A binder for this hemerythrin-like domain-containing protein from Pseudomonadota faces a mostly helical surface where greasy methionines and leucines lie among charged and polar side chains. It has to cover the former while leaving the latter with water or a hydrogen-bond partner.

Target: MSTIVDFLGADHRACDDLFASAEAAAAQKNWDSARTLFTRFHEAMEHHLTMEEEVLFPAFEKRPGMAAGPTQVMRSEHVQMRGLMDDMANAVAASNRDGYLGLSETLNMLMQQHNLKEENMLYPMSDQVLNSERDGLIRTMEGMAR

Starting antibody Fv: VH: QVQLQESGPGLVKPSETLSLTCTVSGFSLSGQQLHWVRQAPGKGLEWLGVIFSSGYTLYNTPFTSRLTISVDTSKNQFSLKLSSVTAADTAVYYCARNEDFLIAHWGQGTLVTVSS VL: EIVLTQSPDFQSVTPKEKVTITCRASQSVYKFLHWYQQKPDQSPKLLIKHASELLSGIPSRFSGSGSGTDFTLTINSLEAEDAATYYCQQDFYTEPTFGQGTKLEIK

A model of the two together, with the target as the first chain:
Amino acid sequence: MSTIVDFLGADHRACDDLFASAEAAAAQKNWDSARTLFTRFHEAMEHHLTMEEEVLFPAFEKRPGMAAGPTQVMRSEHVQMRGLMDDMANAVAASNRDGYLGLSETLNMLMQQHNLKEENMLYPMSDQVLNSERDGLIRTMEGMAR
Amino acid sequence: QVQLQESGPGLVKPSETLSLTCTVSGFSLSGQQLHWVRQAPGKGLEWLGVIFSSGYTLYNTPFTSRLTISVDTSKNQFSLKLSSVTAADTAVYYCARNEDFLIAHWGQGTLVTVSS
Amino acid sequence: EIVLTQSPDFQSVTPKEKVTITCRASQSVYKFLHWYQQKPDQSPKLLIKHASELLSGIPSRFSGSGSGTDFTLTINSLEAEDAATYYCQQDFYTEPTFGQGTKLEIK
Repeated sequence: MSTIVDFLGADHRACDDLFASAEAAAAQKNWDSARTLFTRFHEAMEHHLTMEEEVLFPAFEKRPGMAAGPTQVMRSEHVQMRGLMDDMANAVAASNRDGYLGLSETLNMLMQQHNLKEENMLYPMSDQVLNSERDGLIRTMEGMAR
Repeated sequence: QVQLQESGPGLVKPSETLSLTCTVSGFSLSGQQLHWVRQAPGKGLEWLGVIFSSGYTLYNTPFTSRLTISVDTSKNQFSLKLSSVTAADTAVYYCARNEDFLIAHWGQGTLVTVSS
Repeated sequence: EIVLTQSPDFQSVTPKEKVTITCRASQSVYKFLHWYQQKPDQSPKLLIKHASELLSGIPSRFSGSGSGTDFTLTINSLEAEDAATYYCQQDFYTEPTFGQGTKLEIK
């Protein structure tokens, strides 16, 4: 049986792989590949954030005694990450290597710090307090359109 | 040797703009977050904000209307501007860089006194 | 804003004693609590990250514990060079905050 830590943690790793591939293509000025790979990363990351915002966070926030603080912090960081991804989309479209790599570096640091909080705190708490709902939540997230 | 060095005027008049620079040597700005933290005489530490080498910033909420942090990558310099200063802005100002997302390496600090 | 409250504000201490400093957060910061040492006229120095992980080069007499809202910095067998002000700091929330500080002086 999959856990929320395992399911969403694996999705973090999949997003990380796409992110690294897009960064490598941009660094090499392989712009057709960079645009394709960034688009895949952007869509994968948006899907990840949407699974959390539409499925996981609401289920967590409904539990008694669960302050909205953790998920409100995550939602705020999602806004920051989306802003950076929008700027990166513009940079890759313009074949702007230094702009893209600077934004990529910034997003990587924010994303890894964000993922640290989720993987070491929010996801384990979710597995504990949502144990009876867990399989249904994962199935719902797996069924979401990309 | 890796160094962070704050510099700027030691005295600023009330209502004026406090301007500081942090000069970085001995490492690349790439992948770095640079923080500004201040400490009023005899008081604790107060985080002001952070800037990335790309120019992306986050500010401590009470300061958002008065504070600008910027970067000039050609000079390896970060800047802080704090407008409309009062005596309450008298402090030692530190720049500091990240290590593993932590505020880990600090400059020597520079005292700025706000006095008429 | 997340307020970190340290206790005590000041302590006069004797070398070789065990010293305990506490930090209480106004809301849970989970394990995202760090400890700094600031000696007189010096910049702060990071000692402990994530509540209990000692930074490289920090003496083993320093230790940290806690999670959530209650955290402790312990100095086993205090040395004279440990006279300093100690700060806790959180970065779970977007805007990092520091405790007000605990000053240790040698008797």

Binder residues are marked HC (heavy chain) or LC (light chain), and unmarked residues are the target's. Numbering runs sequentially along each chain. All structures and outcomes here are computed predictions, not measurements. Each step is compared with the reference, the best design so far.

Problem: LC F32, in CDR-L1, rests against L116 and K117. What does LC F32D do?

Solution: The modelled interaction gets far weaker, and no reliable binding arrangement emerges. A short carboxylate probably cannot replace a ring against leucine and the hydrocarbon stem of lysine, despite the nearby positive charge.

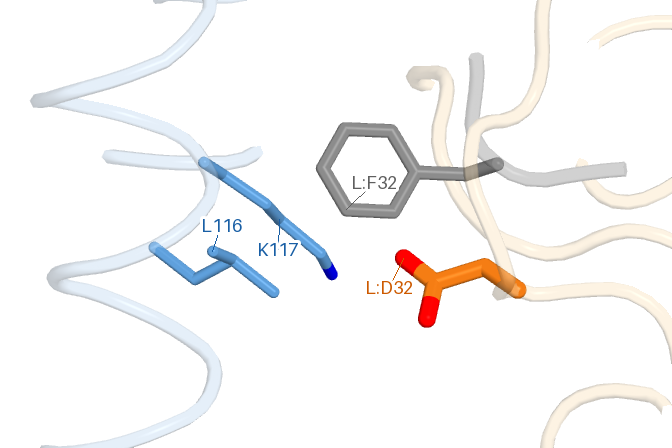
LC F32D beside L116 and K117, with the old side chain gray, the new one orange and target residues blue. Throughout, dashed lines are the polar contacts of just the one model drawn; some don't hold up in repeat predictions, and the text doesn't count them.

Problem: HC F52, in CDR-H2, covers T106 and L110. How does HC F52L fare?

Solution: The modelled interaction is about as strong, so the reference stays. Leucine meets T106 and M109, suggesting that a smaller nonpolar group can serve here.

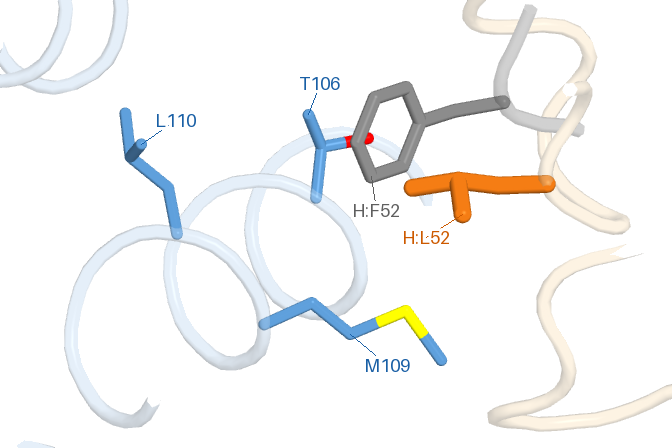
HC F52L with T106, M109 and L110.

Problem: HC L58 in CDR-H2 grazes Q80, while HC F101 in CDR-H3 lies on M109, Q112 and Q113. What follows from HC L58R with HC F101D?

Solution: Little changes in modelled strength, and neither edit is kept. The arginine hydrogen-bonds to Q80, while the aspartate only brushes M109 and Q113. The new bond may offset lost packing, or both positions may matter little.

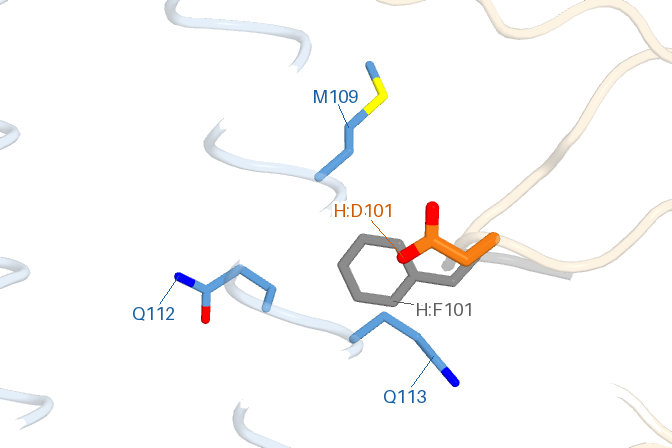
HC F101D with M109, Q112 and Q113.

Problem: LC F92, in CDR-L3, touches P70, V73, K117 and M121, and makes a backbone hydrogen bond to K117. What about LC F92W?

Solution: The modelled interaction holds level, and the reference stands. Tryptophan keeps those contacts and adds M74, so there seems to be room for a larger ring but little reward.

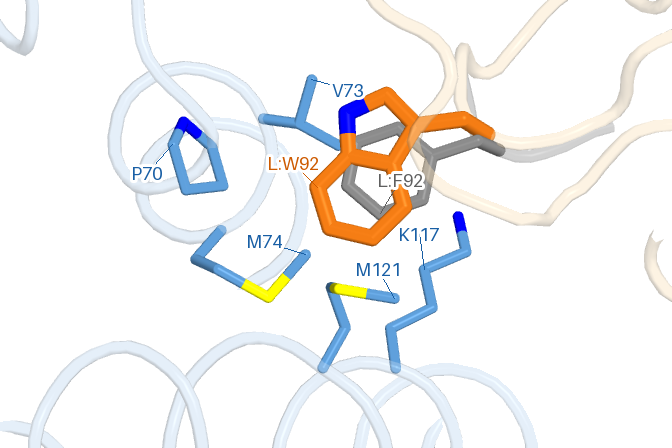
LC F92W among P70, V73, M74, K117 and M121.

Problem: HC S30 in CDR-H1 hydrogen-bonds to E105, and HC Y56 in CDR-H2 covers L84, T106 and L110. What happens with HC S30R and HC Y56L?

Solution: This step weakens the modelled interaction and is dropped. Arginine forms a salt bridge with E105, but leucine scarcely reaches the tyrosine's three partners. Lost packing plausibly outweighs the charge pair.

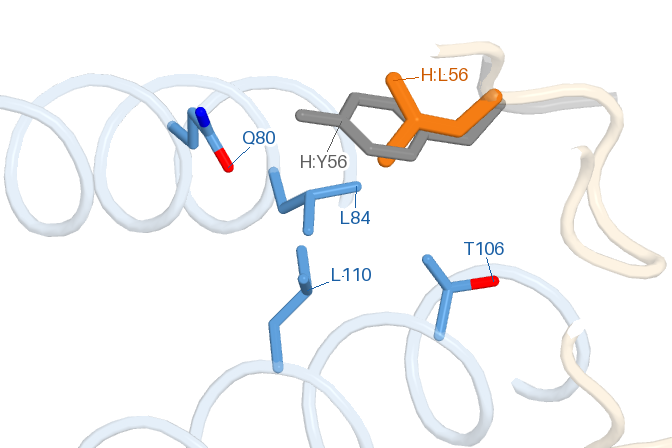
HC Y56L near Q80, L84, T106 and L110.

Problem: Neither HC Q32 in CDR-H1 nor LC K31 in CDR-L1 touches the target consistently. What do HC Q32I and LC K31M do?

Solution: The modelled interaction gets stronger, and both edits enter the reference. LC M31 settles against M121, while HC I32 still has no lasting contact. Methionine may suit that nonpolar neighbour better than lysine does, though the isoleucine could help indirectly.

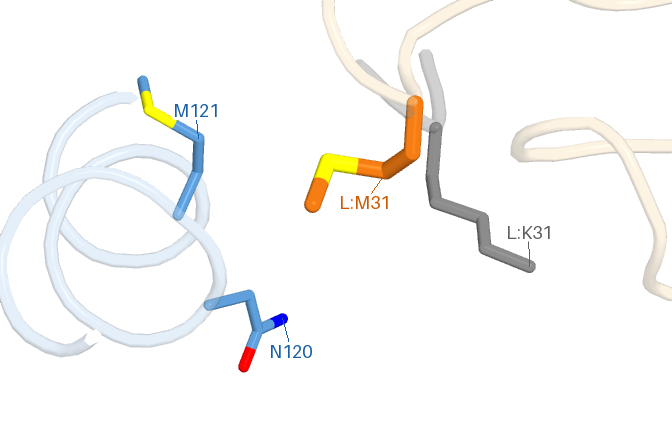
LC K31M beside N120 and M121.

Problem: In this reference, LC F32 leans only on K117. How does LC F32W compare?

Solution: A stronger modelled interaction results, and the edit is carried forward. Tryptophan spans L116, K117 and M121, and its broader face is the likely reason. Elsewhere, HC Q33 gains a hydrogen bond to Q113 and HC F101 reaches L116, while LC M31 leaves M121 and LC F92 loses a contact with M74.

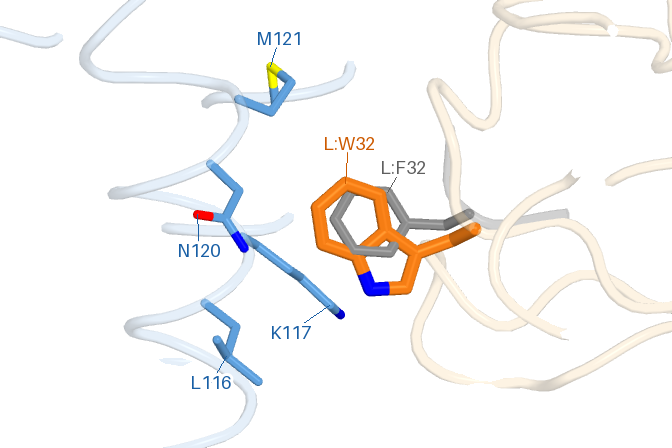
LC F32W with L116, K117, N120 and M121.

Problem: HC Y56 lies on L84, T106 and L110, and LC Y30 in CDR-L1 on P70, M121 and M125. What comes of HC Y56G with LC Y30E?

Solution: The modelled interaction becomes far weaker, and the reference stays. The binder cannot be placed with confidence. Glycine removes a side chain and glutamate brings charge to a nonpolar patch, so either could be responsible.

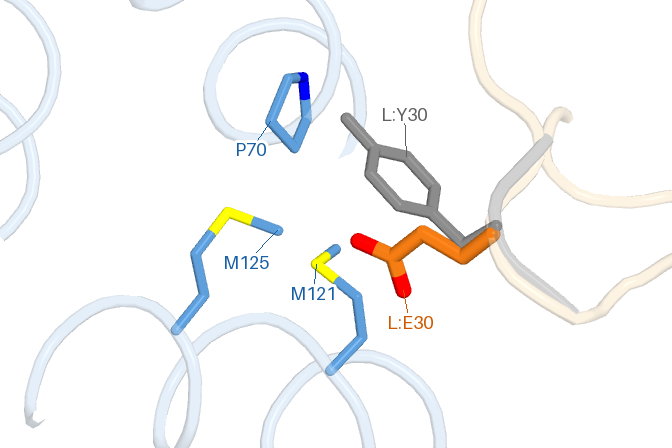
LC Y30E laid onto the earlier design's pose, near P70, M121 and M125.

Problem: HC F52 now contacts T106, M109 and L110, while LC F92 meets P70, V73, K117 and M121. What if HC F52L is paired with LC F92L?

Solution: Modelled strength falls sharply, and the pair is discarded. HC L52 loses L110, and LC L92 loses packing on P70 and K117 but keeps its backbone bond. HC Y56 also slips off L84 and L110, and HC G31 loses its bond to E105. Since HC F52L alone is neutral in an earlier background, suspicion falls on LC F92L or the combination.

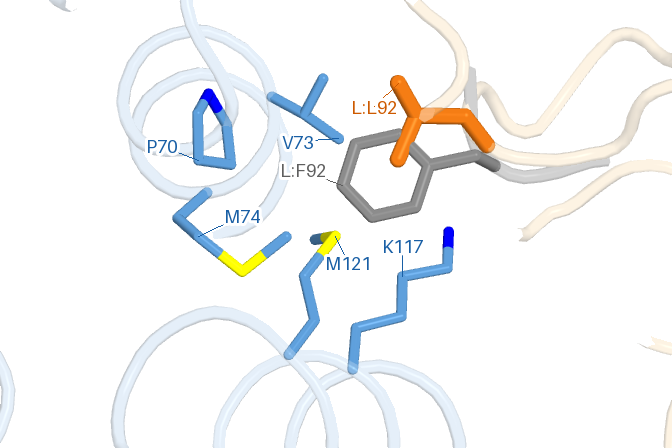
LC F92L among P70, V73, M74, K117 and M121.

Problem: HC G31 in CDR-H1 makes a backbone hydrogen bond to E105, HC L58 skims Q80, and LC P96 in CDR-L3 has no regular partner. What do HC G31R, HC L58Q and LC P96Y bring?

Solution: Together they strengthen the modelled interaction and join the reference. Arginine keeps the backbone bond and lies along E105 and M109, glutamine hydrogen-bonds to Q80, and tyrosine just reaches Q113. Added packing and polar pairing may both help, but their shares cannot be separated.

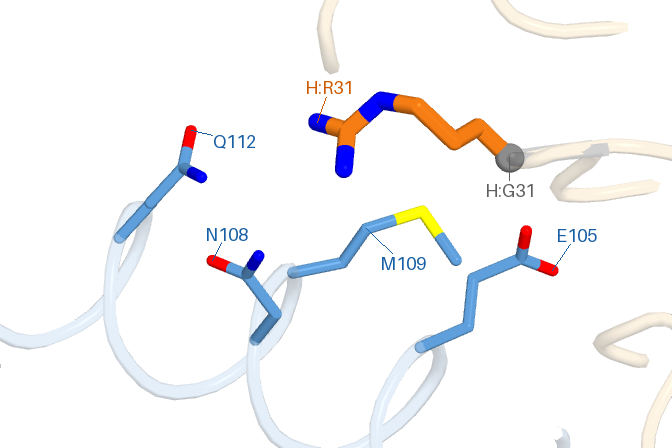
HC G31R with E105, N108, M109 and Q112.

Problem: LC Q27 in CDR-L1 brushes A68, LC W32 covers L116, K117 and M121, and LC F92 touches P70, V73, K117 and M121. How do LC Q27V, LC W32I and LC F92E fare?

Solution: The modelled interaction is far weaker, and none is kept. No dependable pose is found. Removing two neighbouring rings while adding charge probably disrupts the packing around M121.

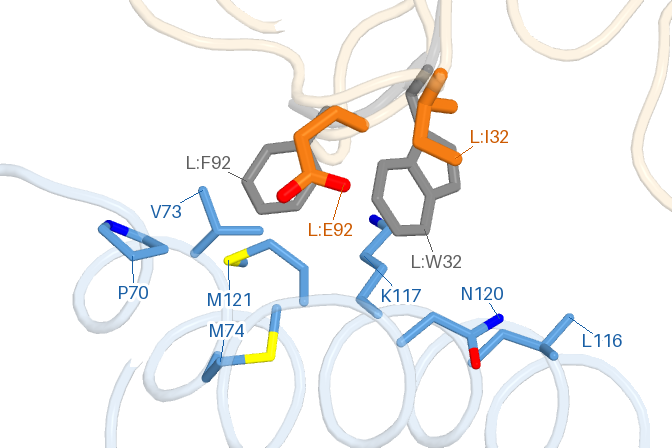
LC F92E and LC W32I laid onto the earlier design's pose, near P70, V73, L116, K117 and M121.

Problem: HC Y56 now hydrogen-bonds to Q80 and rests on T106 and L110, while LC Y30 covers P70, M121 and M125. What follows from HC Y56R and LC Y30W?

Solution: The modelled interaction gets weaker, leaving the reference in place. Tryptophan keeps the same partners. Arginine touches L84 and T106, bonds to the G83 backbone and forms a salt bridge with D87, but leaves Q80 and L110. HC S30 and HC R31 lose their hold on E105, which may cost more than the new bonds return.

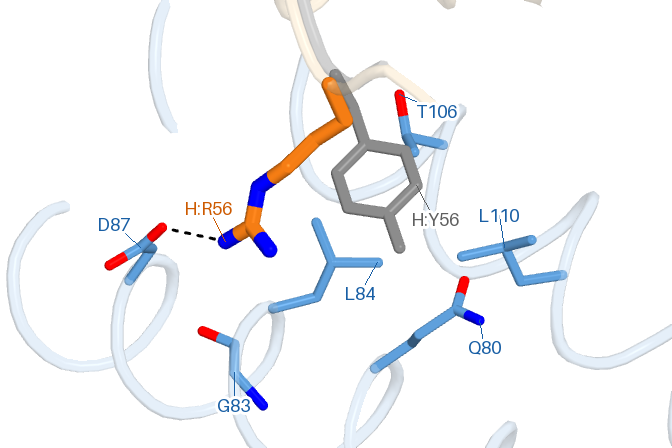
HC Y56R with Q80, G83, L84, D87, T106 and L110.

Problem: HC R31 engages E105 and M109, and LC Y30 sits on P70, M121 and M125. What about HC R31F with LC Y30L?

Solution: A weaker modelled interaction rules this step out. The binder adopts a different pose, with HC F31 on M125 and LC L30 on T106. One or both old residues may help set its orientation.

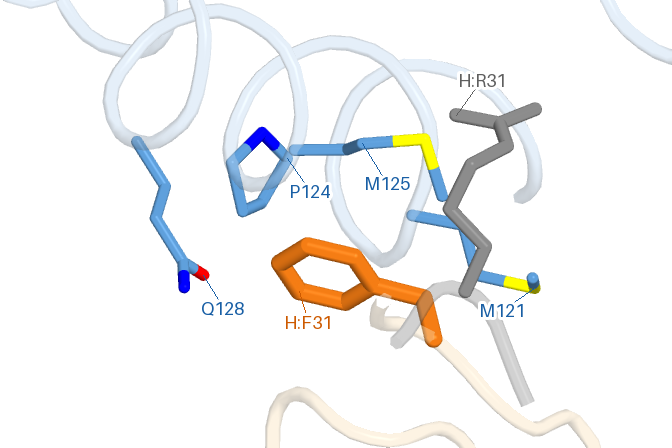
HC R31F near M121, P124, M125 and Q128, with the old binder laid onto the new pose.

Problem: HC R31 lies against E105 and M109, with a backbone bond to E105. What does HC R31M do alone?

Solution: Modelled strength is essentially unchanged, and the reference keeps arginine. Methionine reproduces these contacts, although HC S30 loses its bond to E105. A long, flexible side chain seems sufficient here, even without a charge.

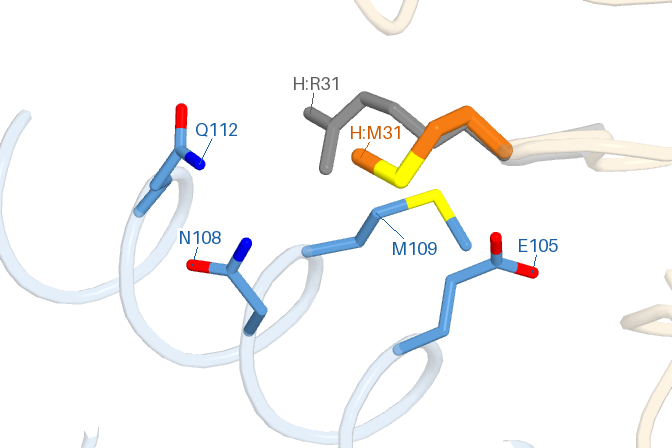
HC R31M with E105, N108, M109 and Q112.

Problem: LC Y30, LC W32 and LC F92 share M121 and between them cover P70, V73, L116, K117 and M125. What happens with LC Y30V, LC W32Q and LC F92W?

Solution: The modelled interaction weakens, and the edits are set aside. LC W92 adds M74 and a hydrogen bond to the P70 backbone, but valine gives up M125 and glutamine retains only K117. Heavy-chain contacts around E105 also shift. One enlarged ring apparently cannot make up for two lost ones.

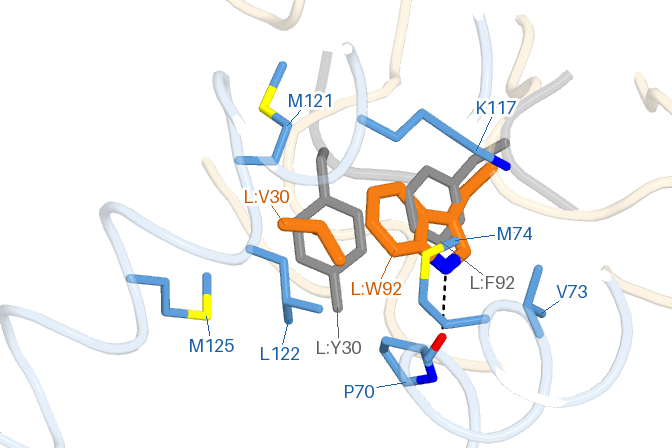
LC F92W and LC Y30V near P70, V73, M74, K117, M121 and M125.

The best design overall carries HC G31R, HC Q32I, HC L58Q, LC K31M, LC F32W and LC P96Y. Its modelled interaction is far stronger than the starting design's, and its interface is predicted with confidence.

Final Fv: VH: QVQLQESGPGLVKPSETLSLTCTVSGFSLSRIQLHWVRQAPGKGLEWLGVIFSSGYTQYNTPFTSRLTISVDTSKNQFSLKLSSVTAADTAVYYCARNEDFLIAHWGQGTLVTVSS VL: EIVLTQSPDFQSVTPKEKVTITCRASQSVYMWLHWYQQKPDQSPKLLIKHASELLSGIPSRFSGSGSGTDFTLTINSLEAEDAATYYCQQDFYTEYTFGQGTKLEIK

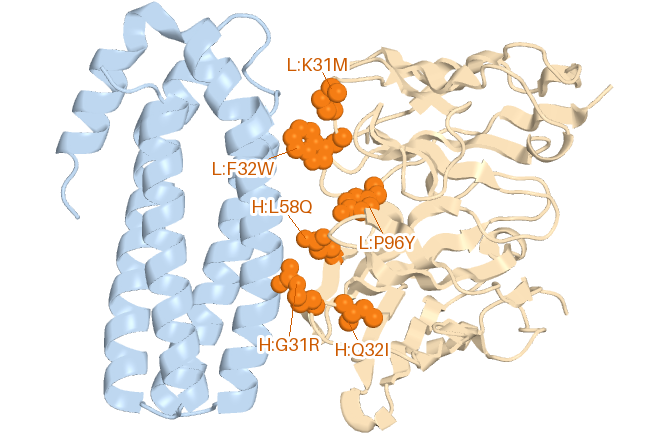
The final complex, with the target pale blue, the binder pale orange and side chains that differ from the start as orange spheres.

The predictions favor an aromatic cluster at LC 30, LC 32 and LC 92 over the patch around P70, K117 and M121: tyrosine at the first, tryptophan at the second, and phenylalanine or tryptophan at the third. Around T106, M109 and L110, they favor a nonpolar HC 52 and tyrosine at HC 56. Hydrogen bonds border this packing, from HC S30, HC S53 and the HC 31 backbone to E105, from HC Q58 to Q80, and from HC Q33 to Q113. HC 31 accepts arginine or methionine. Variants that shrink the light-chain rings, put acidic groups in their place or replace HC Y56 are predicted to bind more weakly, even when a salt bridge is gained, though most of that evidence comes from combined edits.